# Mutating a minibinder against a bacterial peptide ABC transporter substrate-binding protein

The binder covers a largely helical surface of its target, a bacterial peptide ABC transporter substrate-binding protein. Hydrophobic and aromatic side chains lie across this surface, with acidic and basic ones to either side. All structures and binding outcomes here are computer predictions, with no experimental measurement behind them.

Target sequence: MAVSIPESDWKKFRRLREVALERFCDRTLQEIAKLAADASSGLHQRYLKIYTLMQRRDREMGRAFDDPRRSWALQQLSVMYALGLLEVGELDAFTDKTREVVKFLSTR

Starting binder, 64 residues: MSIIERLYEAPSPAAMRRIYRELDAKGQELAAEVHPGVDDGDDSDPAFEATYARFAAYRRWRRQ

The two are predicted to dock like this:
Amino acid sequence: MAVSIPESDWKKFRRLREVALERFCDRTLQEIAKLAADASSGLHQRYLKIYTLMQRRDREMGRAFDDPRRSWALQQLSVMYALGLLEVGELDAFTDKTREVVKFLSTR
Amino acid sequence: MSIIERLYEAPSPAAMRRIYRELDAKGQELAAEVHPGVDDGDDSDPAFEATYARFAAYRRWRRQ
């Protein structure tokens, strides 16, 4: 049974997590700004849309980023990939098994 | 929803077992990397309780 990723994957995960967190926050803040500026909705409706967005993004934040542990890195990396937070080639440095699992778990 | 998101959204171990059972043989092999009981072919409800607890451990801590 594979319990933990290799040490090299764990080191790469920790660096990539920092970058992915910044991307997640940037995208979320852009979404908030777009909702706040959407004049086709009334002010109360905009407030409610932003509230609902933040509830969903907060759950995603927790799954992808909270309390990283080596034994959970595959789940967290898979969430990052599924959410589109990793750029082309950023999985290439990981071992074959890690890439295969992450790509599979991120499919619909 | 992606497979990993469905695992996090599963409301119970039985729901996770159902997600696992829907995968083909290759998918089950790959999912075993995040489901510790699957390596020996154990797809019982107790095996999925361990997996559910593992996924539930990623709770976002927040101001209430």
């Amino acid at each position: 049974m594979a319990v933990s990723i290799p040490e090299s994957d764990w080191k790469k995960f920790r660096r990539l997590r920092e970058v992915a967190l910044e991307r997640f926050c940037d995208r979320t803040l852009q979404e908030i700004a777009k909702l706040a500026a959407d004049a086709s909705s009334g002010l109360h409706q905009r407030y409610l849309k932003i509230y609902t967005l933040m509830q969903r993004r907060d759950r995603e934040m927790g799954r992808a980023f909270d309390d990283p542990r080596r034994s959970w890195a595959l789940q967290q990396l898979s969430v990052m990939y599924a959410l589109g937070l990793l750029e082309v080639g950023e999985l290439d440095a990981f071992t074959d098994k890690t890439r295969e699992v992450v790509k599979f778990l991120s499919t619909r | 929803m992606s497979i990993i998101e469905r695992l996090y959204e599963a409301p119970s171990p039985a729901a996770m077992r159902r997600i696992y059972r829907e995968l083909d043989a290759k998918g089950q092999e790959l999912a075993a990397e995040v489901h510790p009981g699957v390596d020996d072919g154990d797809d019982s409800d107790p095996a999925f309780e361990a997996t559910y607890a593992r996924f539930a451990a990623y709770r976002r801590w927040r101001r209430q």

Initially, the binder's first helix lies against target Arg63, Val79 and Leu105, its third against Glu100 and Phe104, and its fourth against Trp72 and Gln75. Each variant is built on the running best and compared with it. Mutations always refer to the binder.

## 1. I3R/E9Y

Binder Ile3 rests against target Phe104 and Leu105, with backbone hydrogen bonds to Leu105 and Thr107. Binder Glu9 forms a salt bridge with target Arg63.

Introducing I3R/E9Y sharply lowers the predicted affinity, and no reliable bound arrangement emerges. Placing a charge against hydrophobic residues and removing a salt bridge could each be costly. The starting design stays the running best.

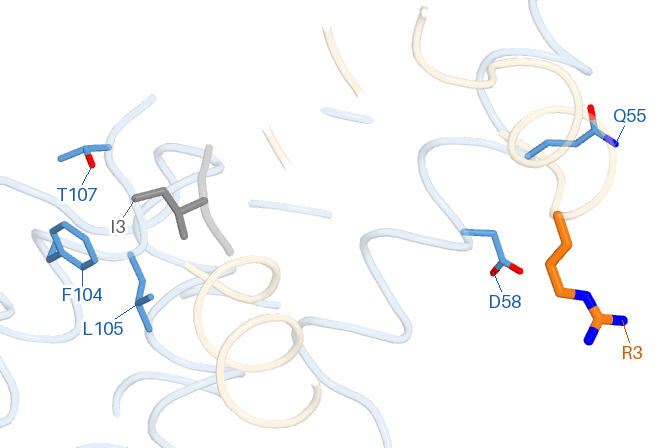
I3R overlaid on the earlier pose near target Phe104, Leu105 and Thr107, with the old side chain gray, the new one orange and target residues blue. Here and below, any dashes link polar atoms that lie close in one sampled model; the text goes by what most predictions agree on, which may be fewer bonds.

## 2. L23F/L30K

Binder Leu23 and Leu30 both touch target Phe104, and Leu30 also meets Glu100.

L23F/L30K greatly weakens predicted binding, leaves the binder's placement uncertain and is dropped. Lysine might pair with target Glu100, but probably covers Phe104 less well than leucine. Crowding by the larger Phe23 is another possible cause.

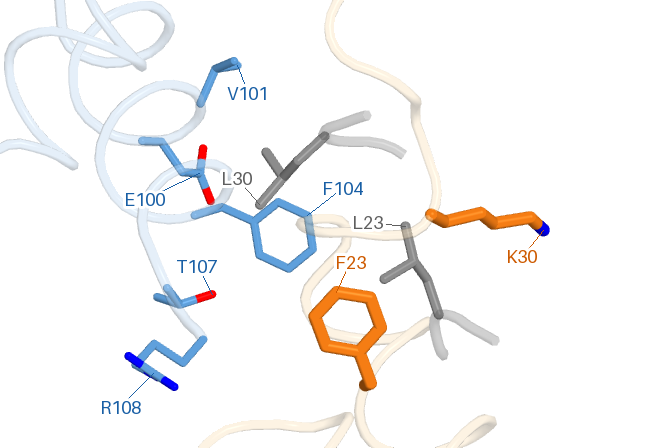
L23F/L30K overlaid on the earlier pose near target Glu100, Val101 and Phe104.

## 3. V34L/H35F

Binder Val34 contacts target Gln75 and Leu105. His35, in the following loop, has no consistent target partner.

The V34L/H35F variant should bind more tightly than the running best, and takes its place. Leu34 reaches target Val3, Val101, Phe104 and Leu105, while Phe35 settles against Gln75 and Leu105. Binder Tyr8 gains a hydrogen bond to target Trp72, and binder Glu33 a backbone one to Val3, although binder Arg54 loses its bond to Ser71. Together, the new side chains probably bury more of the hydrophobic surface.

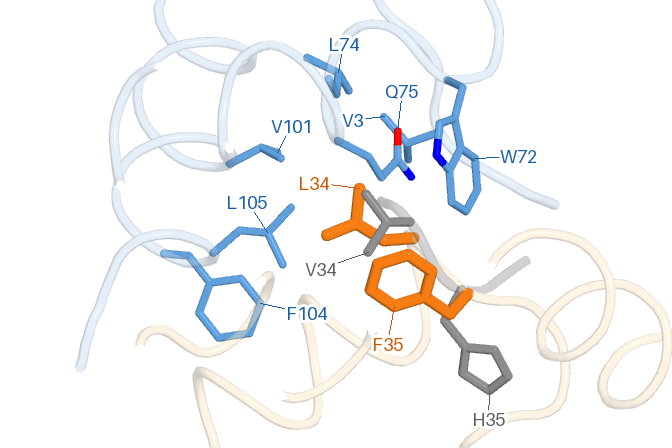
V34L/H35F with target Val3, Gln75, Val101, Phe104 and Leu105.

## 4. F55Y

In the running best, binder Phe55 lies against target Trp72.

Under F55Y, the predicted affinity moves steeply downward, and no trustworthy complex forms. Tyrosine adds only a hydroxyl, so this site may lack the room or the hydrogen-bond partner that the group needs. Phe55 stays.

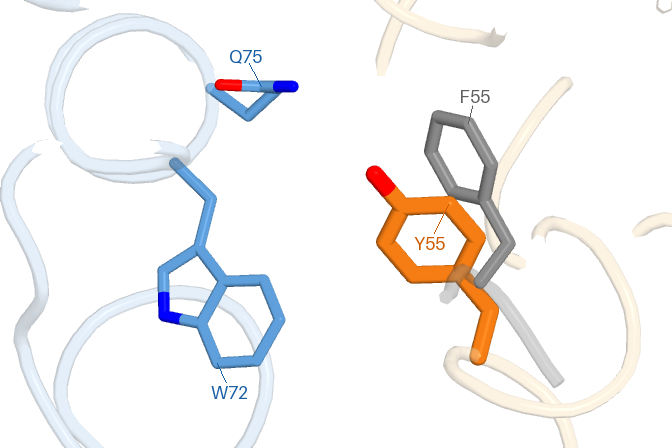
F55Y beside target Trp72 and Gln75.

## 5. M1Q/A56S

Binder Met1 grazes target Thr107 and Arg108, while Ala56, in the fourth helix, makes no lasting contact.

Introducing M1Q/A56S greatly lowers the computed affinity and leaves the docking unresolved. The contacts do not explain this, though serine favors helices less than alanine and might unsettle the fold. The pair is set aside.

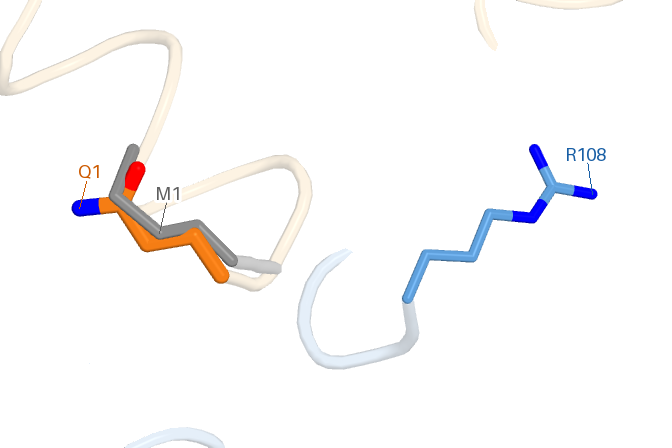
M1Q beside target Arg108.

## 6. E5A

Binder Glu5, in the first helix, only brushes target Ala82 and Leu83.

E5A severely weakens modelled binding, with no dependable placement of the binder. Such light contact does not account for the loss, and the glutamate may instead contribute through overall charge or the binder's own structure. Glu5 is kept.

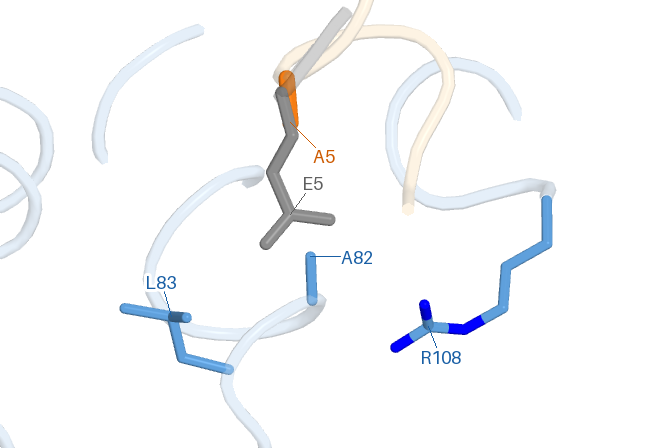
E5A overlaid on the earlier pose near target Ala82, Leu83 and Arg108.

## 7. F55L/W61F

Binder Phe55 contacts target Trp72, and binder Trp61 contacts target Asp66.

The F55L/W61F variant should bind about as well as the running best, which stays unchanged. Leu55 still meets Trp72, while Phe61 lies against target Gln55. Binder Phe35 picks up Trp72 as Tyr58 loses it. Taken with F55Y, this suggests that position 55 needs a nonpolar side chain, but not necessarily a ring.

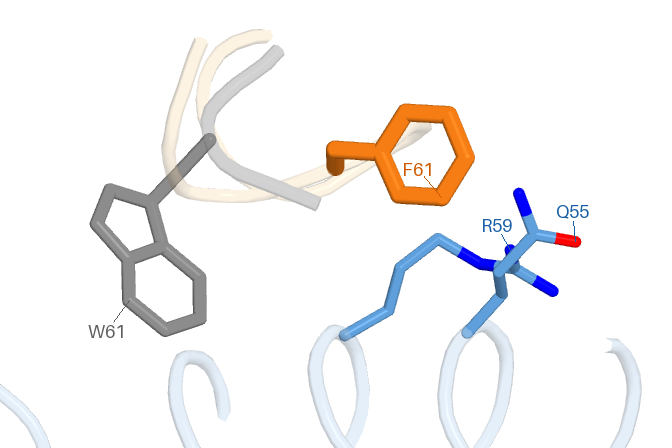
W61F near target Gln55 and Arg59, with the old binder overlaid on the new pose.

## 8. I3M/R62L

Binder Ile3 sits against target Phe104, Leu105 and Thr107, bonding to the last two through its backbone. Binder Arg62 forms a salt bridge with target Asp58.

Under I3M/R62L, the expected affinity falls a long way, and the complex is poorly defined. Methionine is hydrophobic but more flexible than isoleucine, and leucine cannot make the salt bridge. Either could be responsible, and neither is carried forward.

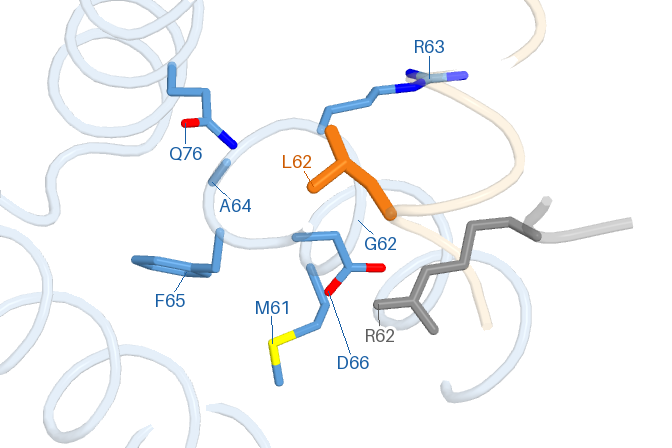
R62L overlaid on the earlier pose near target Met61, Gly62, Arg63 and Asp66.

## 9. F35N

Binder Phe35 leans on target Gln75 and Leu105.

Introducing F35N strongly lowers the predicted affinity. Asn35 finds no regular partner and the binder shifts, losing the hydrogen bonds from its Tyr8 to target Trp72 and from its Glu33 to target Val3. This single mutation suggests that a large nonpolar side chain here helps seat the whole binder. Phe35 is retained.

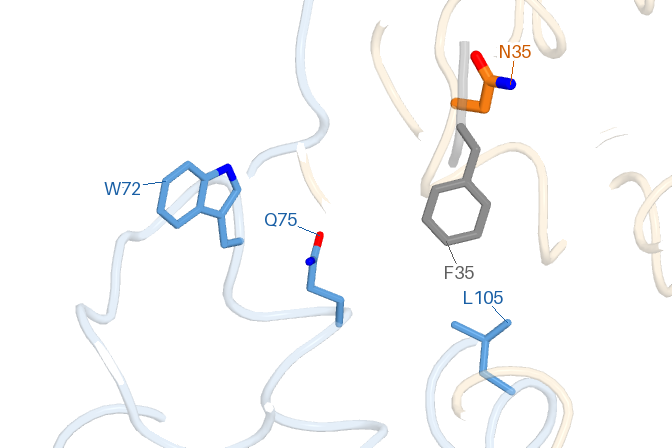
F35N with target Trp72, Gln75 and Leu105.

## 10. Y8G

Binder Tyr8 lies against target Arg63 and Val79 and hydrogen-bonds to Trp72.

Y8G drastically weakens computed binding, and no convincing binding mode remains. Glycine removes both the ring and its hydroxyl, and probably loosens the first helix too. The running best keeps Tyr8.

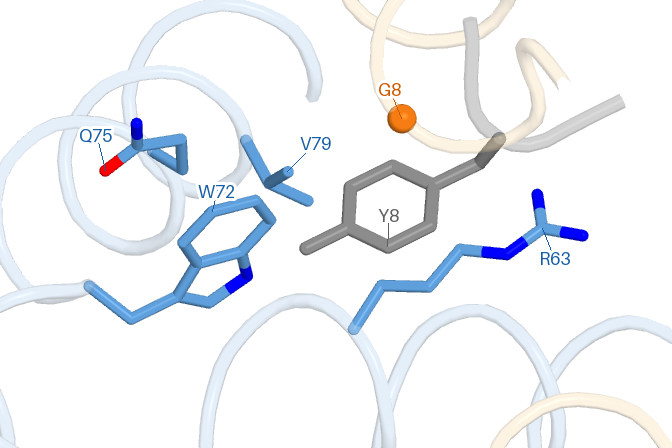
Y8G overlaid on the earlier pose near target Arg63, Trp72 and Val79.

## 11. E33Y/R62L

Binder Glu33 forms a salt bridge with target Lys97, and it touches Val3 and shares a backbone hydrogen bond with it. Binder Arg62 pairs with target Asp58.

The E33Y/R62L variant should bind far less tightly than the running best, and its position on the target is uncertain. Lost charge pairing is a plausible cause. R62L also appears in variant 8, but never alone, so its share is unknown. Both mutations are discarded.

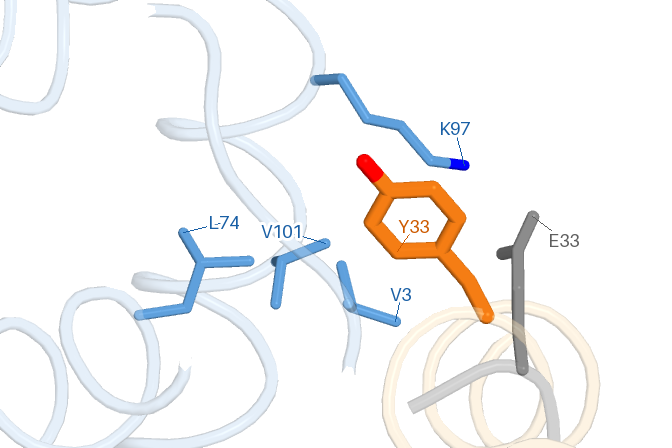
E33Y with target Val3, Lys97 and Val101.

## 12. I4L

Binder Ile4 nestles among target Gln75, Ser78, Val79 and Leu105, with a backbone hydrogen bond to Leu105.

Under I4L, the modelled affinity drops steeply, with no credible bound structure. Leucine has the same size as isoleucine but branches farther from the backbone, so this site probably selects for shape as well as hydrophobicity. Ile4 stays.

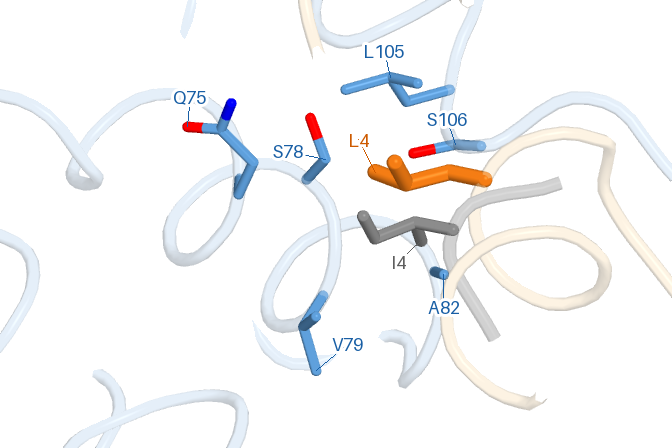
I4L overlaid on the earlier pose near target Gln75, Ser78, Val79 and Leu105.

## 13. E9S/R54F

Binder Glu9 pairs with target Arg63, and binder Arg54 lies along target Trp72.

Introducing E9S/R54F greatly lowers the expected affinity and leaves the binding geometry in doubt. Serine gives up the salt bridge, and phenylalanine gives up a possible cation–π interaction with the tryptophan. Their effects cannot be separated, and the pair is dropped.

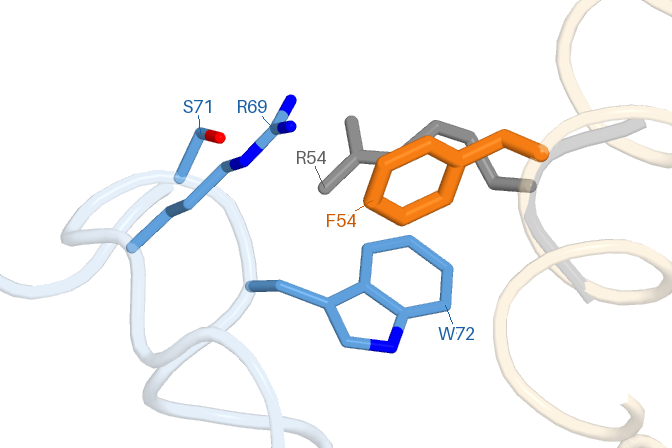
R54F overlaid on the earlier pose near target Arg69, Ser71 and Trp72.

## 14. Y58K

Binder Tyr58 contacts target Asp66 and Trp72 and hydrogen-bonds to the backbone of Asp67.

Y58K weakens predicted binding by a wide margin. Despite the nearby aspartates, Lys58 ends up against target Arg63, a like charge, and binder Tyr8 loses its hydrogen bond to Trp72. Repulsion and the missing aromatic contact probably both contribute. Tyr58 is kept.

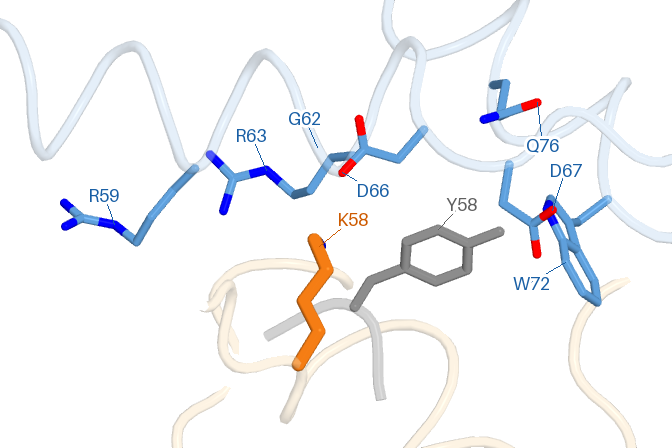
Y58K with target Arg63, Asp66, Asp67 and Trp72.

## 15. A31F

Binder Ala31, in the third helix, sits just within reach of target Phe104.

The A31F variant should bind more tightly, and becomes the running best. Phe31 rests against Phe104, binder Leu34 gains a backbone hydrogen bond to target Ala2, and binder Phe35 reaches target Met1. The binder's Tyr8 and Glu33 hydrogen bonds lapse, as does the salt bridge from its Lys26 to target Glu100. Better coverage of Phe104 may outweigh these losses.

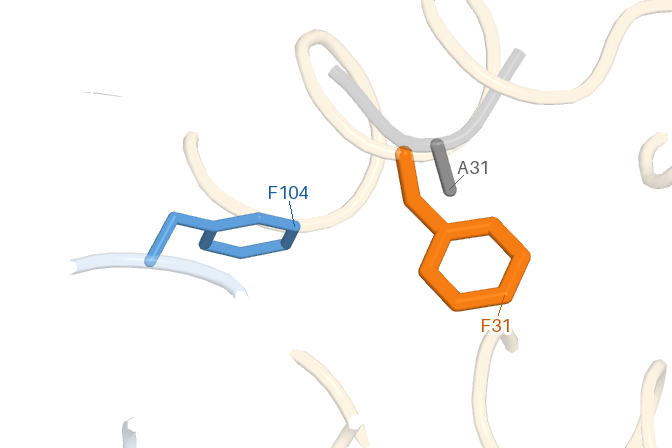
A31F beside target Phe104.

## 16. S2T/V38P

Binder Ser2 touches target Ser106, while Val38 lies in a loop with no persistent target contact.

Under S2T/V38P, the predicted affinity hardly moves. Thr2 extends to target Thr107 and Arg108, and Pro38 stays clear of the interface. The polar interactions lost with A31F return, while those gained with it disappear, so the changes may cancel. The running best is unchanged.

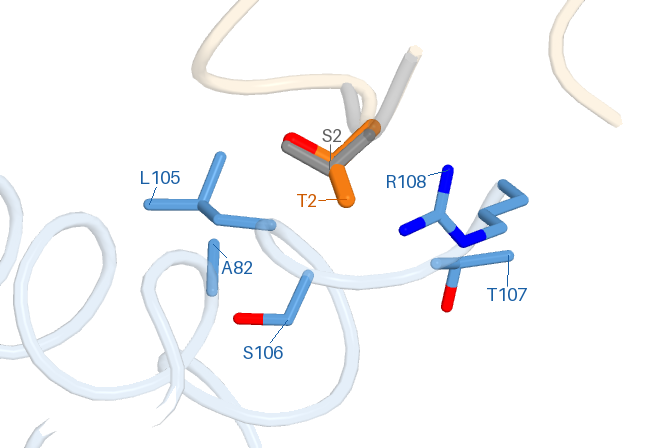
S2T with target Ser106, Thr107 and Arg108.

## 17. M1Q/P13A

Binder Met1 skims target Thr107 and Arg108. Pro13, in the second helix, does not regularly meet the target.

Introducing M1Q/P13A raises the predicted affinity, making this the running best. Neither new residue adds a firm contact. The polar interactions of binder Tyr8, Lys26 and Glu33 return, while Phe31 eases away from target Phe104. An indirect effect on the fold is possible, but the contacts at the mutated sites offer no explanation. M1Q fared badly in variant 5, with another partner and background, so neither mutation can be credited alone.

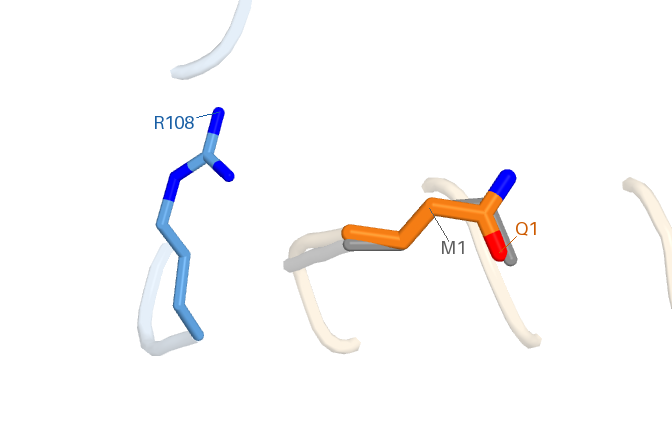
M1Q next to target Arg108.

## 18. F31L/L34V

Binder Phe31 now only grazes target Phe104, and binder Leu34 contacts Val101 and Leu105.

F31L/L34V weakens predicted binding and is not adopted. Leu31 does touch Phe104, but the shorter Val34 keeps only Val101. Binder Tyr8 loses its hydrogen bond to target Trp72, and binder Phe35 and Arg54 lose contact with that ring. Reduced reach at position 34 is a plausible cause, though it is not isolated.

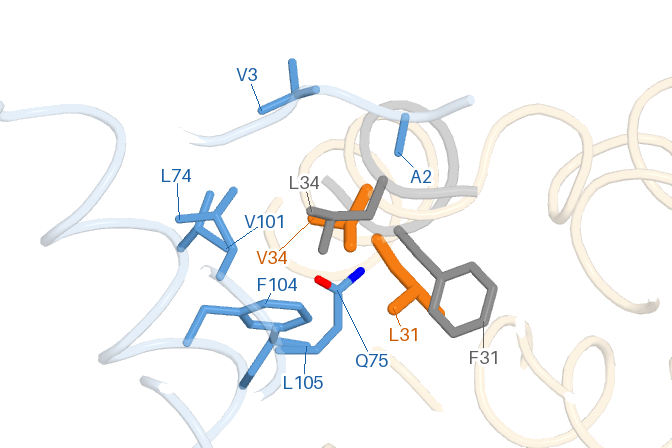
F31L/L34V with target Val101, Phe104 and Leu105.

## What the predictions favor on this target

The best design overall is variant 17, carrying M1Q/P13A/A31F/V34L/H35F. It is predicted to bind far better than the starting design, with a confidently modelled interface.

Final binder: QSIIERLYEAPSAAAMRRIYRELDAKGQELFAELFPGVDDGDDSDPAFEATYARFAAYRRWRRQ

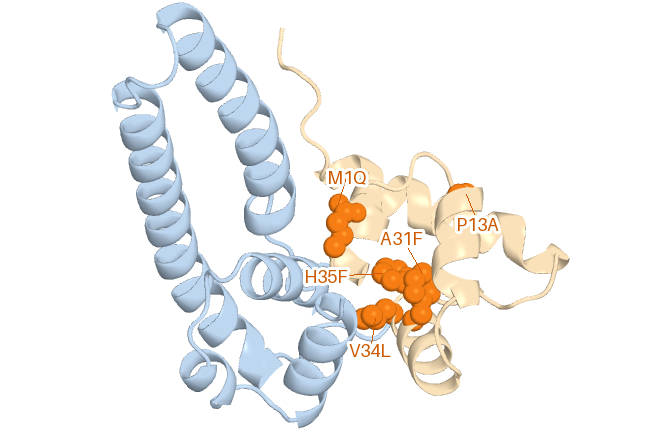
The final complex, with the target pale blue, the binder pale orange and side chains that differ from the start as orange spheres.

The predictions favor close hydrophobic coverage of target Val79, Val101, Phe104 and Leu105. Binder Ile3 and Ile4 supply this from the first helix, along with backbone hydrogen bonds, and Leu23, Leu30 and Leu34 supply it from the other side. Phenylalanine is favored over alanine at position 31, although its contact with target Phe104 comes and goes.

Target Trp72 is the other focus, surrounded by binder Tyr8, Phe35, Arg54, Phe55 and Tyr58. Positions 8 and 58 appear to suit tyrosine, which offers both a ring and a hydrogen bond. Positions 35 and 55 favor large nonpolar side chains, with leucine apparently tolerated at 55.

Around these patches, complementary charges pair binder Glu9 with target Arg63, Lys26 with Glu100, and Glu33 with Lys97. In the final model, binder Arg60 takes over from Arg62 at target Asp58 and also pairs with Asp66. None of these salt bridges is tested alone.

The clearest things to avoid are leucine at binder position 4, glycine at 8, a small polar residue at 35, an added hydroxyl at 55 and a positive charge at 58. Paired mutations also caution against charges at positions 3 and 30. Even a light contact is no guarantee that a residue is free to change, since the predictions strongly favor keeping Glu5 over alanine.